The target was a bacterial DUF4327 domain-containing protein, and the sequence used may represent only one domain of it.

Target sequence: MSPMSLQTVPSTPSAPSTPSIRYSIDVIQEEARQLVEKGVVSRQQPIYVLCQYIPAREWVCVECELELCDFLLRDRIGDLIGSEEWEND

The binder was a 64-residue minibinder with the starting sequence: QYYIEYIFYIIRNIFIYYLHEFFEQLDEQLRGISERELRAIYRRYERRFRAIKIRLYRAIRAAA

Modelled complex:
């Protein structure tokens, strides 16, 4: 019997974490992959060039998400989207 | 008025430009620092530039 079974209902107080975050890392990676596939950007370019294809207001959210995932804006787009990472094992 | 979005667009482009120039200067000045230390320095400056940009956006929005 865990004392953690009480569900703290944190709901309203301030989950201003924007539940509709449009820019999780998965979304950012997928959009970057699409831009690379279209030839608009390349894997050798720094991540910050993506700002040209994202509304300025939303780019700040992208920056925050990238930081949370330990990416720098100067890292390469190839580092962001990775090579095809299969779980080979 | 929708001029505010255009102003934000200009501000973002300016900050990207300065970020790029600043990193080029850092690369020249920080030779010999380990990659790990260099990344920590870059993260600190990226965070600082973002904080300044956010303050500027808030000030502009409040003035509109």
């Amino acid at each position: 019997m865990s004392p953690m079974s009480l569900q703290t209902v944190p709901s309203t107080p301030s989950a201003p974490s924007t539940p509709s975050i449009r820019y999780s890392i998965d979304v950012i990676q997928e959009e970057a992959r699409q831009l690379v596939e279209k030839g608009v950007v390349s894997r050798q370019q720094p991540i910050y060039v993506l700002c040209q294809y994202i509304p300025a207001r939303e780019w700040v959210c992208v920056e925050c998400e990238l930081e949370l995932c330990d990416f720098l804006l100067r890292d390469r787009i190839g580092d962001l989207i990775g090579s095809e990472e299969w779980e080979n094992d | 008025q929708y001029y505010i979005e255009y102003i934000f667009y200009i501000i973002r482009n300016i900050f990207i430009y300065y970020l790029h120039e600043f990193f080029e200067q850092l690369d020249e000045q920080l030779r010999g620092i380990s990659e790990r230390e260099l990344r920590a320095i870059y993260r600190r400056y990226e965070r600082r530039f973002r904080a300044i940009k956010i303050r500027l956006y808030r000030a502009i929005r409040a003035a509109a």

The site on the target comprised a largely helical stretch from Tyr48 to Glu67 and a loop from Asp70 to Asp75. It offered nonpolar side chains, including Trp59, Val60, Leu72 and Leu73, alongside the acidic Glu63, Glu67, Asp70 and Asp75 and the basic Arg57 and Arg74. The binder met this surface with two helices. Each step made one change to the template, meaning the best design up to that point. All structures and binding effects described here came from computation rather than experiment.

The first step, p.Ile16Met, altered a residue in the binder's first helix that rested against target Tyr48 and Cys51. The predicted interaction was essentially unaffected, and the template was kept. Methionine preserved both contacts and also reached target Leu73, suggesting that a longer, flexible nonpolar chain fitted here without adding much.

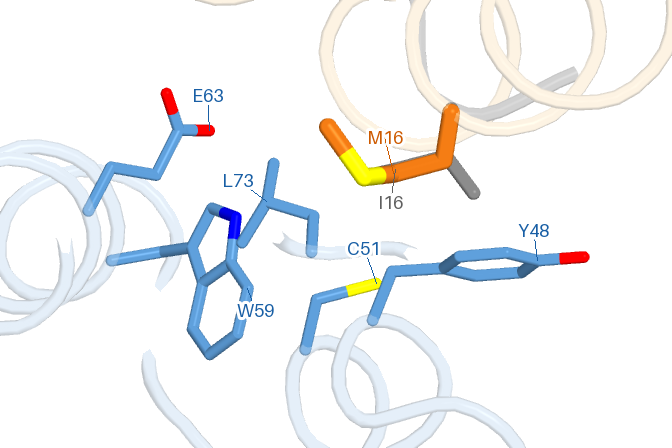
The p.Ile16Met change, with the old side chain in gray, the new one in orange, and target Tyr48, Cys51, Trp59, Glu63 and Leu73 in blue. These views use one predicted model apiece and draw its polar contacts as dashes; the text follows the consensus of the predictions, so the two can differ.

With p.Ile16Glu, the same isoleucine beside target Tyr48 and Cys51 gave way to an acidic residue. Affinity was predicted to fall sharply, and the change was discarded. The variant could not be placed reliably on the target, perhaps because a carboxylate would have to shed water in a largely nonpolar setting.

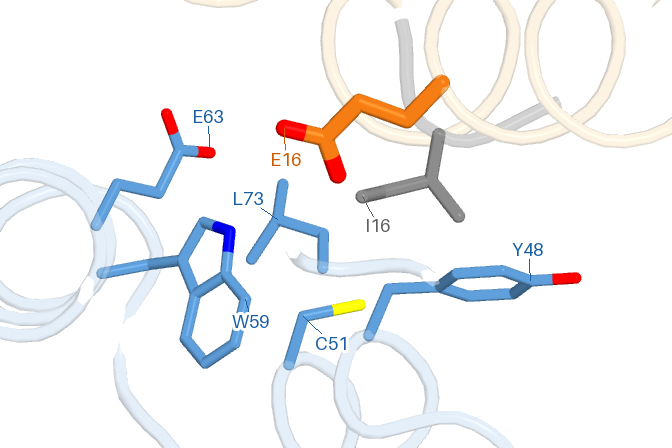
The p.Ile16Glu variant overlaid on the template pose, near target Tyr48, Cys51 and Glu63.

The change p.Ile16Val shortened the side chain facing target Tyr48 and Cys51 by one carbon. This variant was expected to bind about as well as the template, which remained in place. Valine held both contacts, although binder Leu19 lost touch with target Leu73. Its branching at the beta carbon, shared with isoleucine, probably preserved the local fit.

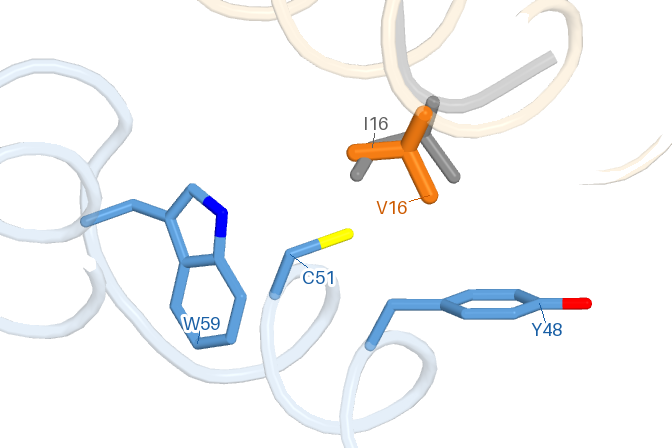
The p.Ile16Val change beside target Tyr48, Cys51 and Trp59.

In the second helix, p.Arg43Lys replaced an arginine that formed a salt bridge with target Asp70 and lay against Leu72. The modelled interaction hardly changed, and arginine was retained. Lysine kept the bridge but lost the Leu72 contact, while binder Ile16 parted from target Cys51. Either positive side chain therefore seemed adequate.

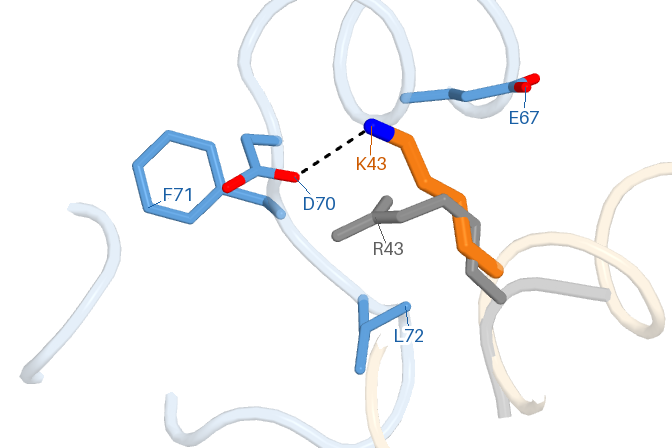
The p.Arg43Lys change with target Glu67, Asp70, Phe71 and Leu72.

The next step, p.Phe23Ile, removed a first-helix aromatic ring that leaned on target Arg74. With this change, the binder's computed affinity dropped steeply, so phenylalanine stayed. No dependable binding arrangement emerged. An aromatic face can interact favorably with the flat, charged end of arginine, an attraction that isoleucine presumably could not replace.

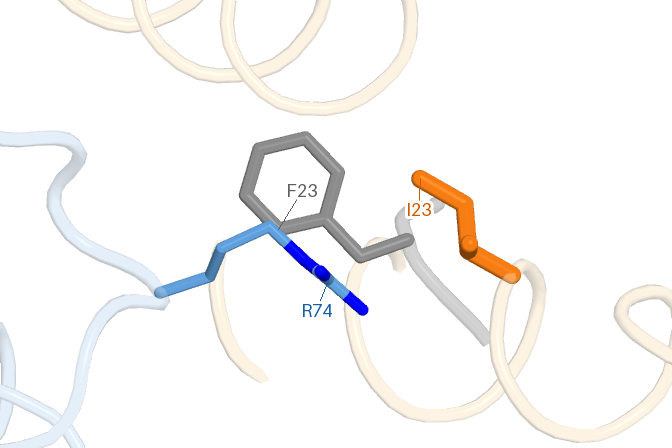
The p.Phe23Ile variant superimposed on the template pose, with target Arg74.

The change p.Tyr42Glu exchanged a second-helix tyrosine lying against target Leu72 and Arg74. The variant was predicted to bind more avidly and became the template. Glutamate maintained both contacts and added a salt bridge to Arg74. The gain probably arose because its short carbon stem still provided packing while its tip complemented the target's charge.

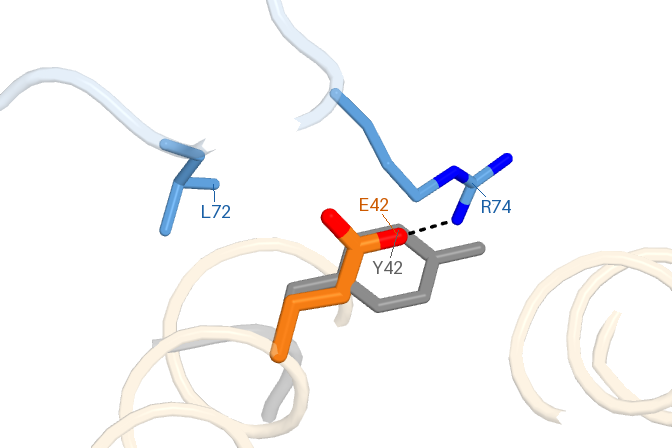
The p.Tyr42Glu change beside target Leu72 and Arg74.

On this template, p.Arg50Ile replaced a second-helix arginine that touched target Val60, Glu63 and Cys64 and formed salt bridges with Glu63 and Glu67. The predicted interaction suffered, and the change was dropped. Isoleucine touched both glutamates but could not pair with their charges, the likely cause. Elsewhere, binder His20 lost its hydrogen bond to target Tyr48, binder Asp27 lost its bridge to target Arg74, and binder Arg39 came close to that same positive residue.

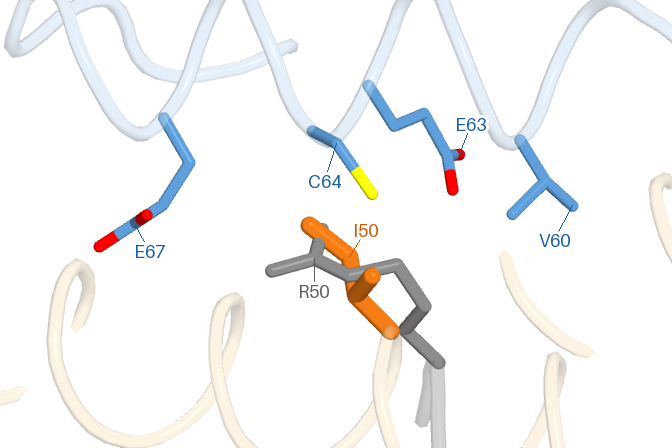
The p.Arg50Ile change among target Val60, Glu63, Cys64 and Glu67.

With p.Phe23Val, a small branched residue took the place of the ring against target Arg74. Affinity was expected to decline greatly, and the template stood. As with isoleucine, the binder's placement was uncertain. The two results suggested that nonpolar character alone was insufficient, although the weaker helix preference of beta-branched residues may also have contributed.

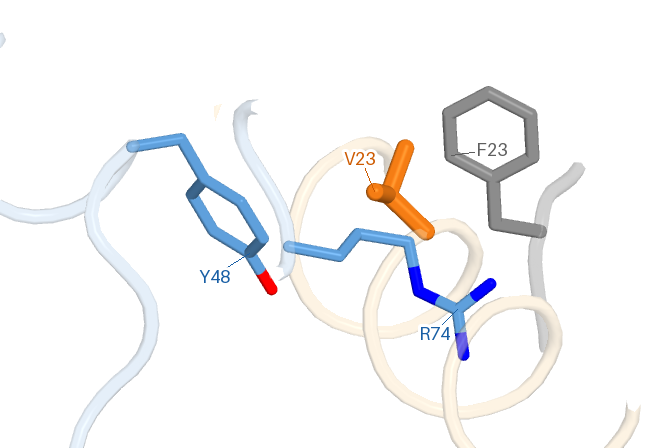
The p.Phe23Val variant overlaid on the template pose, with target Tyr48 and Arg74.

In the first helix, p.His20Met replaced a histidine that was hydrogen-bonded to target Tyr48. This variant was predicted to bind more avidly than the template and was carried forward, together with Glu42. Methionine lay across target Tyr48, Leu73 and Arg74. This broader packing apparently outweighed the missing hydrogen bond, as well as two shifts at target Arg74, which lost its bridge to binder Asp27 and gained binder Arg39 as a like-charged neighbor.

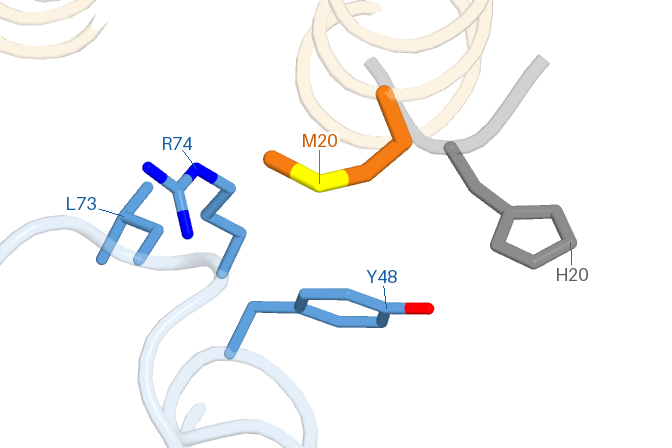
The p.His20Met change with target Tyr48, Leu73 and Arg74.

The change p.Ile16Leu moved the branch point of the side chain contacting target Tyr48 and Cys51. The computed interaction suffered severely, and isoleucine was kept. No trustworthy complex was obtained. Since methionine and valine had been tolerated, leucine's particular shape may have fitted poorly, though those variants were made before the nearby binder Met20 was present.

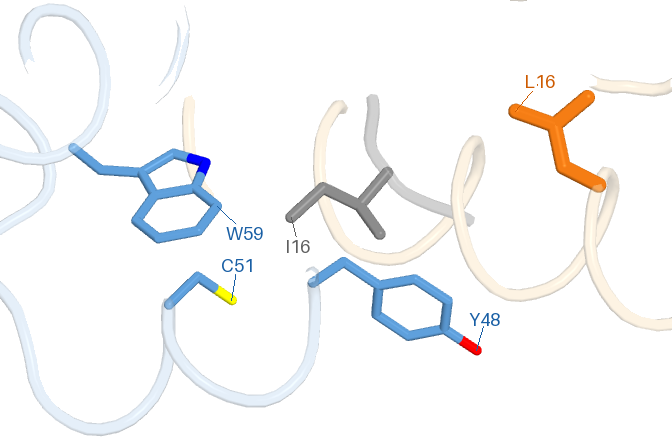
The p.Ile16Leu variant set on the template pose, near target Tyr48, Cys51 and Trp59.

Next, p.Lys53Glu reversed the charge of a second-helix lysine paired with target Glu63. A binder carrying it was predicted to lose much of its affinity, and the change was rejected. Its position on the target was unresolved, but replacing a salt bridge with two facing negative charges offered a plausible explanation.

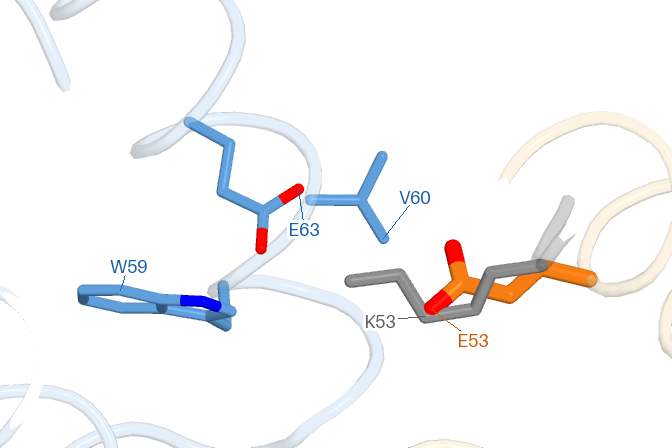
The p.Lys53Glu variant overlaid on the template pose, with target Trp59, Val60 and Glu63.

With p.Lys53Phe, the same partner of target Glu63 became aromatic. The variant was expected to bind less avidly than the template and was set aside. Phenylalanine settled against target Val60, while binder Arg43 gained packing with target Asp70 and Leu72 and a hydrogen bond to the Phe71 backbone. These additions apparently did not repay the lost salt bridge, although a neutral residue cost less than an acidic one.

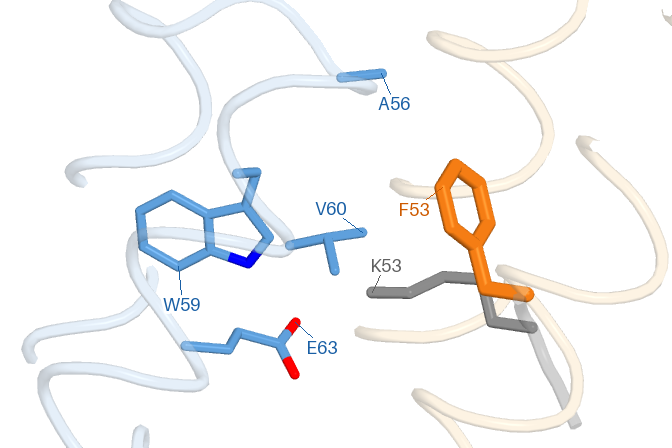
The p.Lys53Phe change beside target Ala56, Trp59, Val60 and Glu63.

The change p.Phe8Lys concerned a first-helix residue that only grazed target Ala56. The predicted interaction deteriorated greatly, leaving the template as it was. No reliable bound structure resulted, and so slight an original contact did not explain the size of the loss.

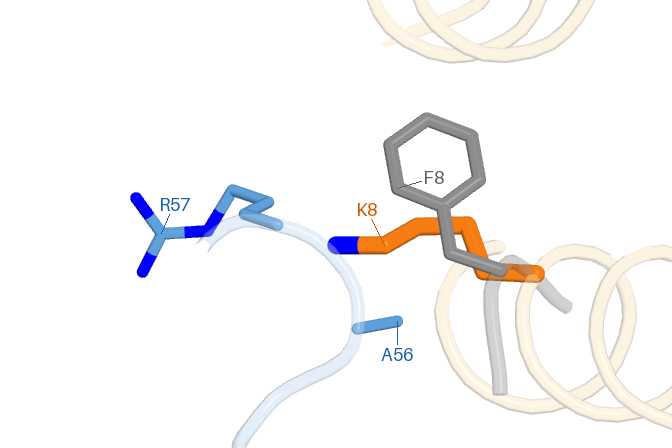
The p.Phe8Lys variant superimposed on the template pose, near target Ala56 and Arg57.

Further along that helix, p.Gln25Ile altered a residue with no persistent target contact. Computed affinity fell sharply, and glutamine was retained. The variant had no well-defined placement, and the interface contacts offered no explanation. An effect on the binder's own fold was possible but was not established.

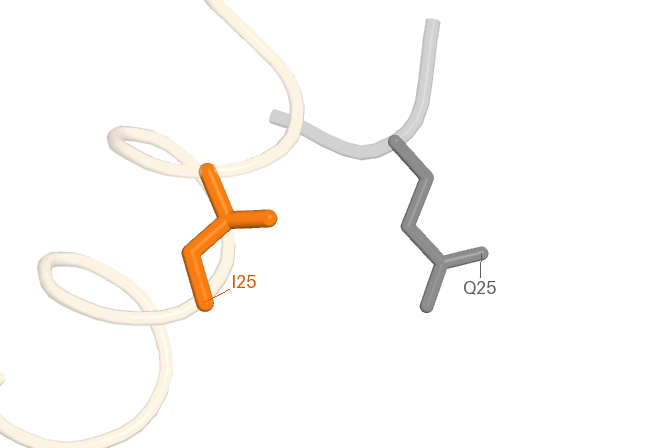
The p.Gln25Ile variant overlaid on the template pose, with no target residue near enough to be drawn.

The following step, p.Met20Leu, replaced the methionine spanning target Tyr48, Leu73 and Arg74. This variant was predicted to bind far less avidly than the template and was not adopted. Leucine touched only Tyr48. The value of methionine thus seemed to lie in a long, unbranched chain that could reach from the target's helix to its loop.

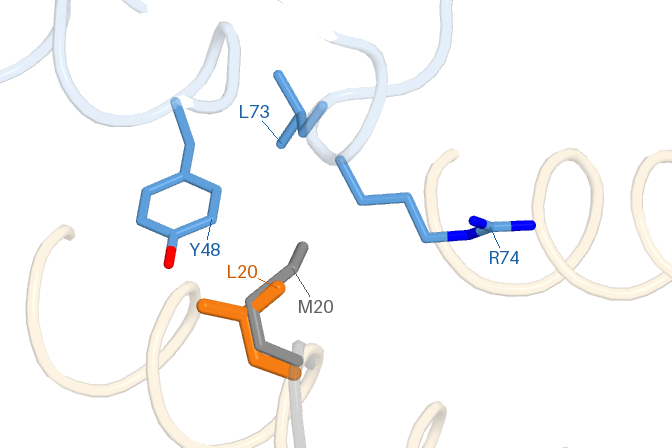
The p.Met20Leu change with target Tyr48, Leu73 and Arg74.

In the second helix, p.Arg39Asp replaced an arginine that engaged the target loop through a hydrogen bond to the Asp70 backbone, packing with Leu72 and a salt bridge to Asp75, while lying near the like-charged Arg74. The modelled interaction suffered heavily, so arginine stayed. No credible arrangement was found. Aspartate probably forfeited those contacts and repelled the loop's acids, outweighing any relief near Arg74.

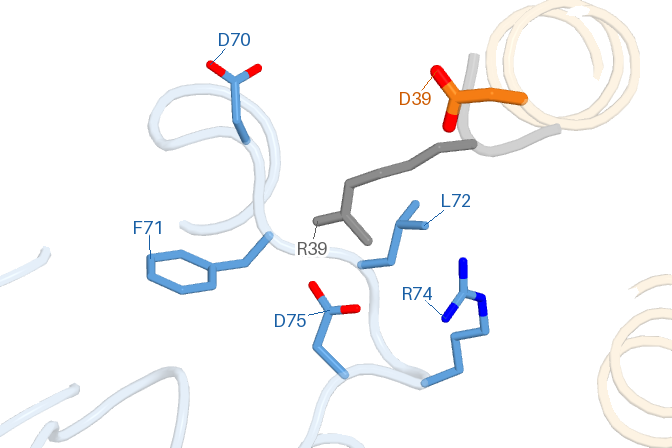
The p.Arg39Asp variant set on the template pose, with target Asp70, Leu72, Arg74 and Asp75.

The change p.Arg12Gly removed a first-helix side chain that donated hydrogen bonds to the backbone of target Cys51 and Ile54 and nestled against Cys51, Ala56 and Trp59. Affinity was predicted to drop steeply, and the template was kept. The binder could not be positioned with confidence. Glycine presumably gave up both the bonds and the packing, and may also have loosened the helix.

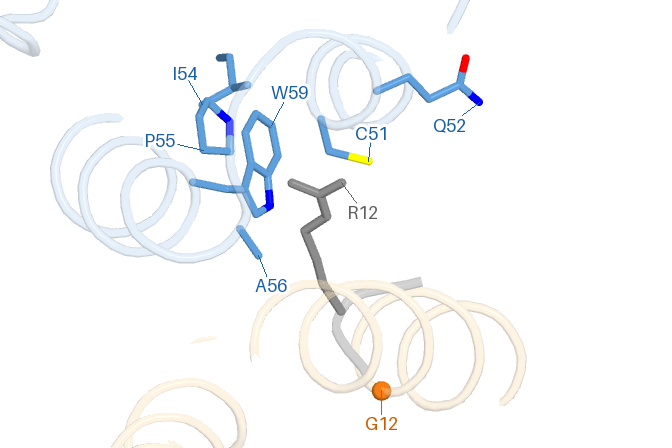
The p.Arg12Gly variant overlaid on the template pose, near target Cys51, Ile54, Ala56 and Trp59.

With p.Glu46Met, a nonpolar chain replaced a second-helix glutamate that touched target Leu72 and Leu73 and hydrogen-bonded to the Leu73 backbone. The variant was expected to bind less avidly and was discarded. Methionine contacted target Glu63, Glu67 and Leu73 without the backbone bond, a likely source of the loss. Other contacts also shifted: binder Asp27 regained its bridge to target Arg74, while binder Glu42 and Arg50 lost packing against target Arg74 and Glu63, respectively.

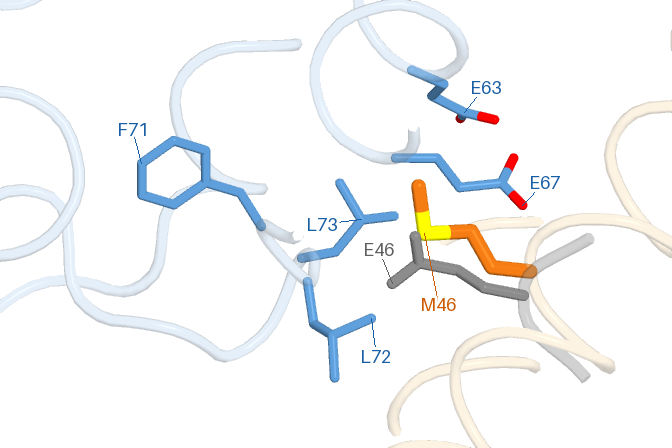
The p.Glu46Met change among target Glu63, Glu67, Leu72 and Leu73.

Near the binder's C-terminus, p.Arg61Glu reversed the charge of a second-helix residue that had no stable target contact. The predicted interaction benefited, and the change was kept. Glutamate formed a salt bridge with target Arg57, plausibly turning a repulsion into an attraction. Binder Phe8 also came to rest on Arg57, and binder Arg43 on target Leu72. Target Arg74 recovered its bridge to binder Asp27 and was no longer close to binder Arg39, though it lost its packing with binder Glu42.

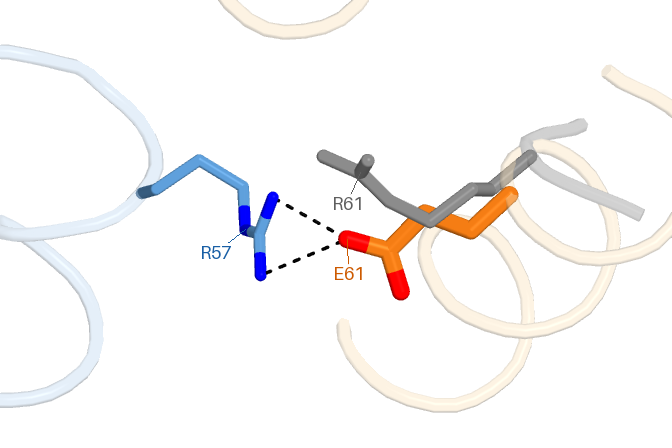
The p.Arg61Glu change beside target Arg57.

The best design overall combined p.Tyr42Glu, p.His20Met and p.Arg61Glu. It was predicted to bind far better than the starting design, and its interface was modelled with confidence.

Final sequence: QYYIEYIFYIIRNIFIYYLMEFFEQLDEQLRGISERELRAIERRYERRFRAIKIRLYRAIEAAA

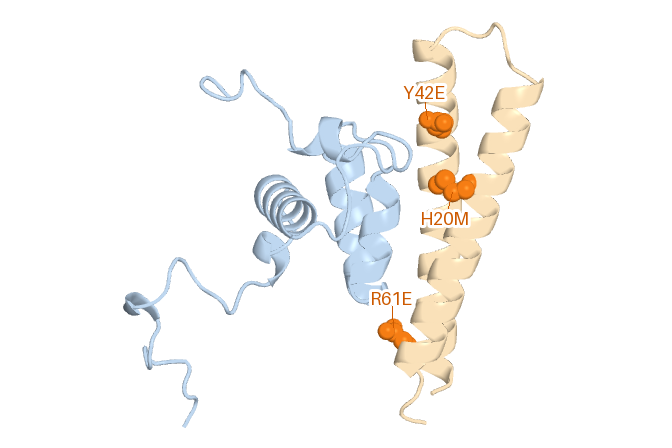
The whole final complex, with the target in pale blue, the binder in pale orange, and the changed binder side chains Met20, Glu42 and Glu61 as orange spheres.

Taken together, the predictions favored a first helix with closely fitted side chains. This meant arginine at binder position 12 to bond with the target backbone, isoleucine at 16 against target Tyr48 and Cys51, methionine at 20 to span target Tyr48, Leu73 and Arg74, and phenylalanine at 23 against Arg74. Methionine and valine were also tolerated at 16 in the starting design.

Along the second helix, the predictions favored charges matched locally to the target. Positive residues at binder positions 39, 43, 50 and 53 met target Asp75, Asp70, Glu67 and Glu63, with lysine serving as well as arginine at 43. Glutamates at 42 and 61 paired with target Arg74 and Arg57, and another at 46 bonded to the loop backbone. Binder Asp27 and Arg47 supplied further salt bridges, and binder Ile54 and Tyr57 covered target Val60, but these positions were not varied.

The predictions disfavored acidic residues facing the target's acids, nonpolar replacements for salt bridges or backbone hydrogen bonds, and removal of the side chain at 12. They also disfavored glutamate at 16, leucine at 16 or 20, and beta-branched residues at 23. The large predicted losses with lysine at 8 and isoleucine at 25 cautioned that a binder position with little or no target contact was not necessarily free to change.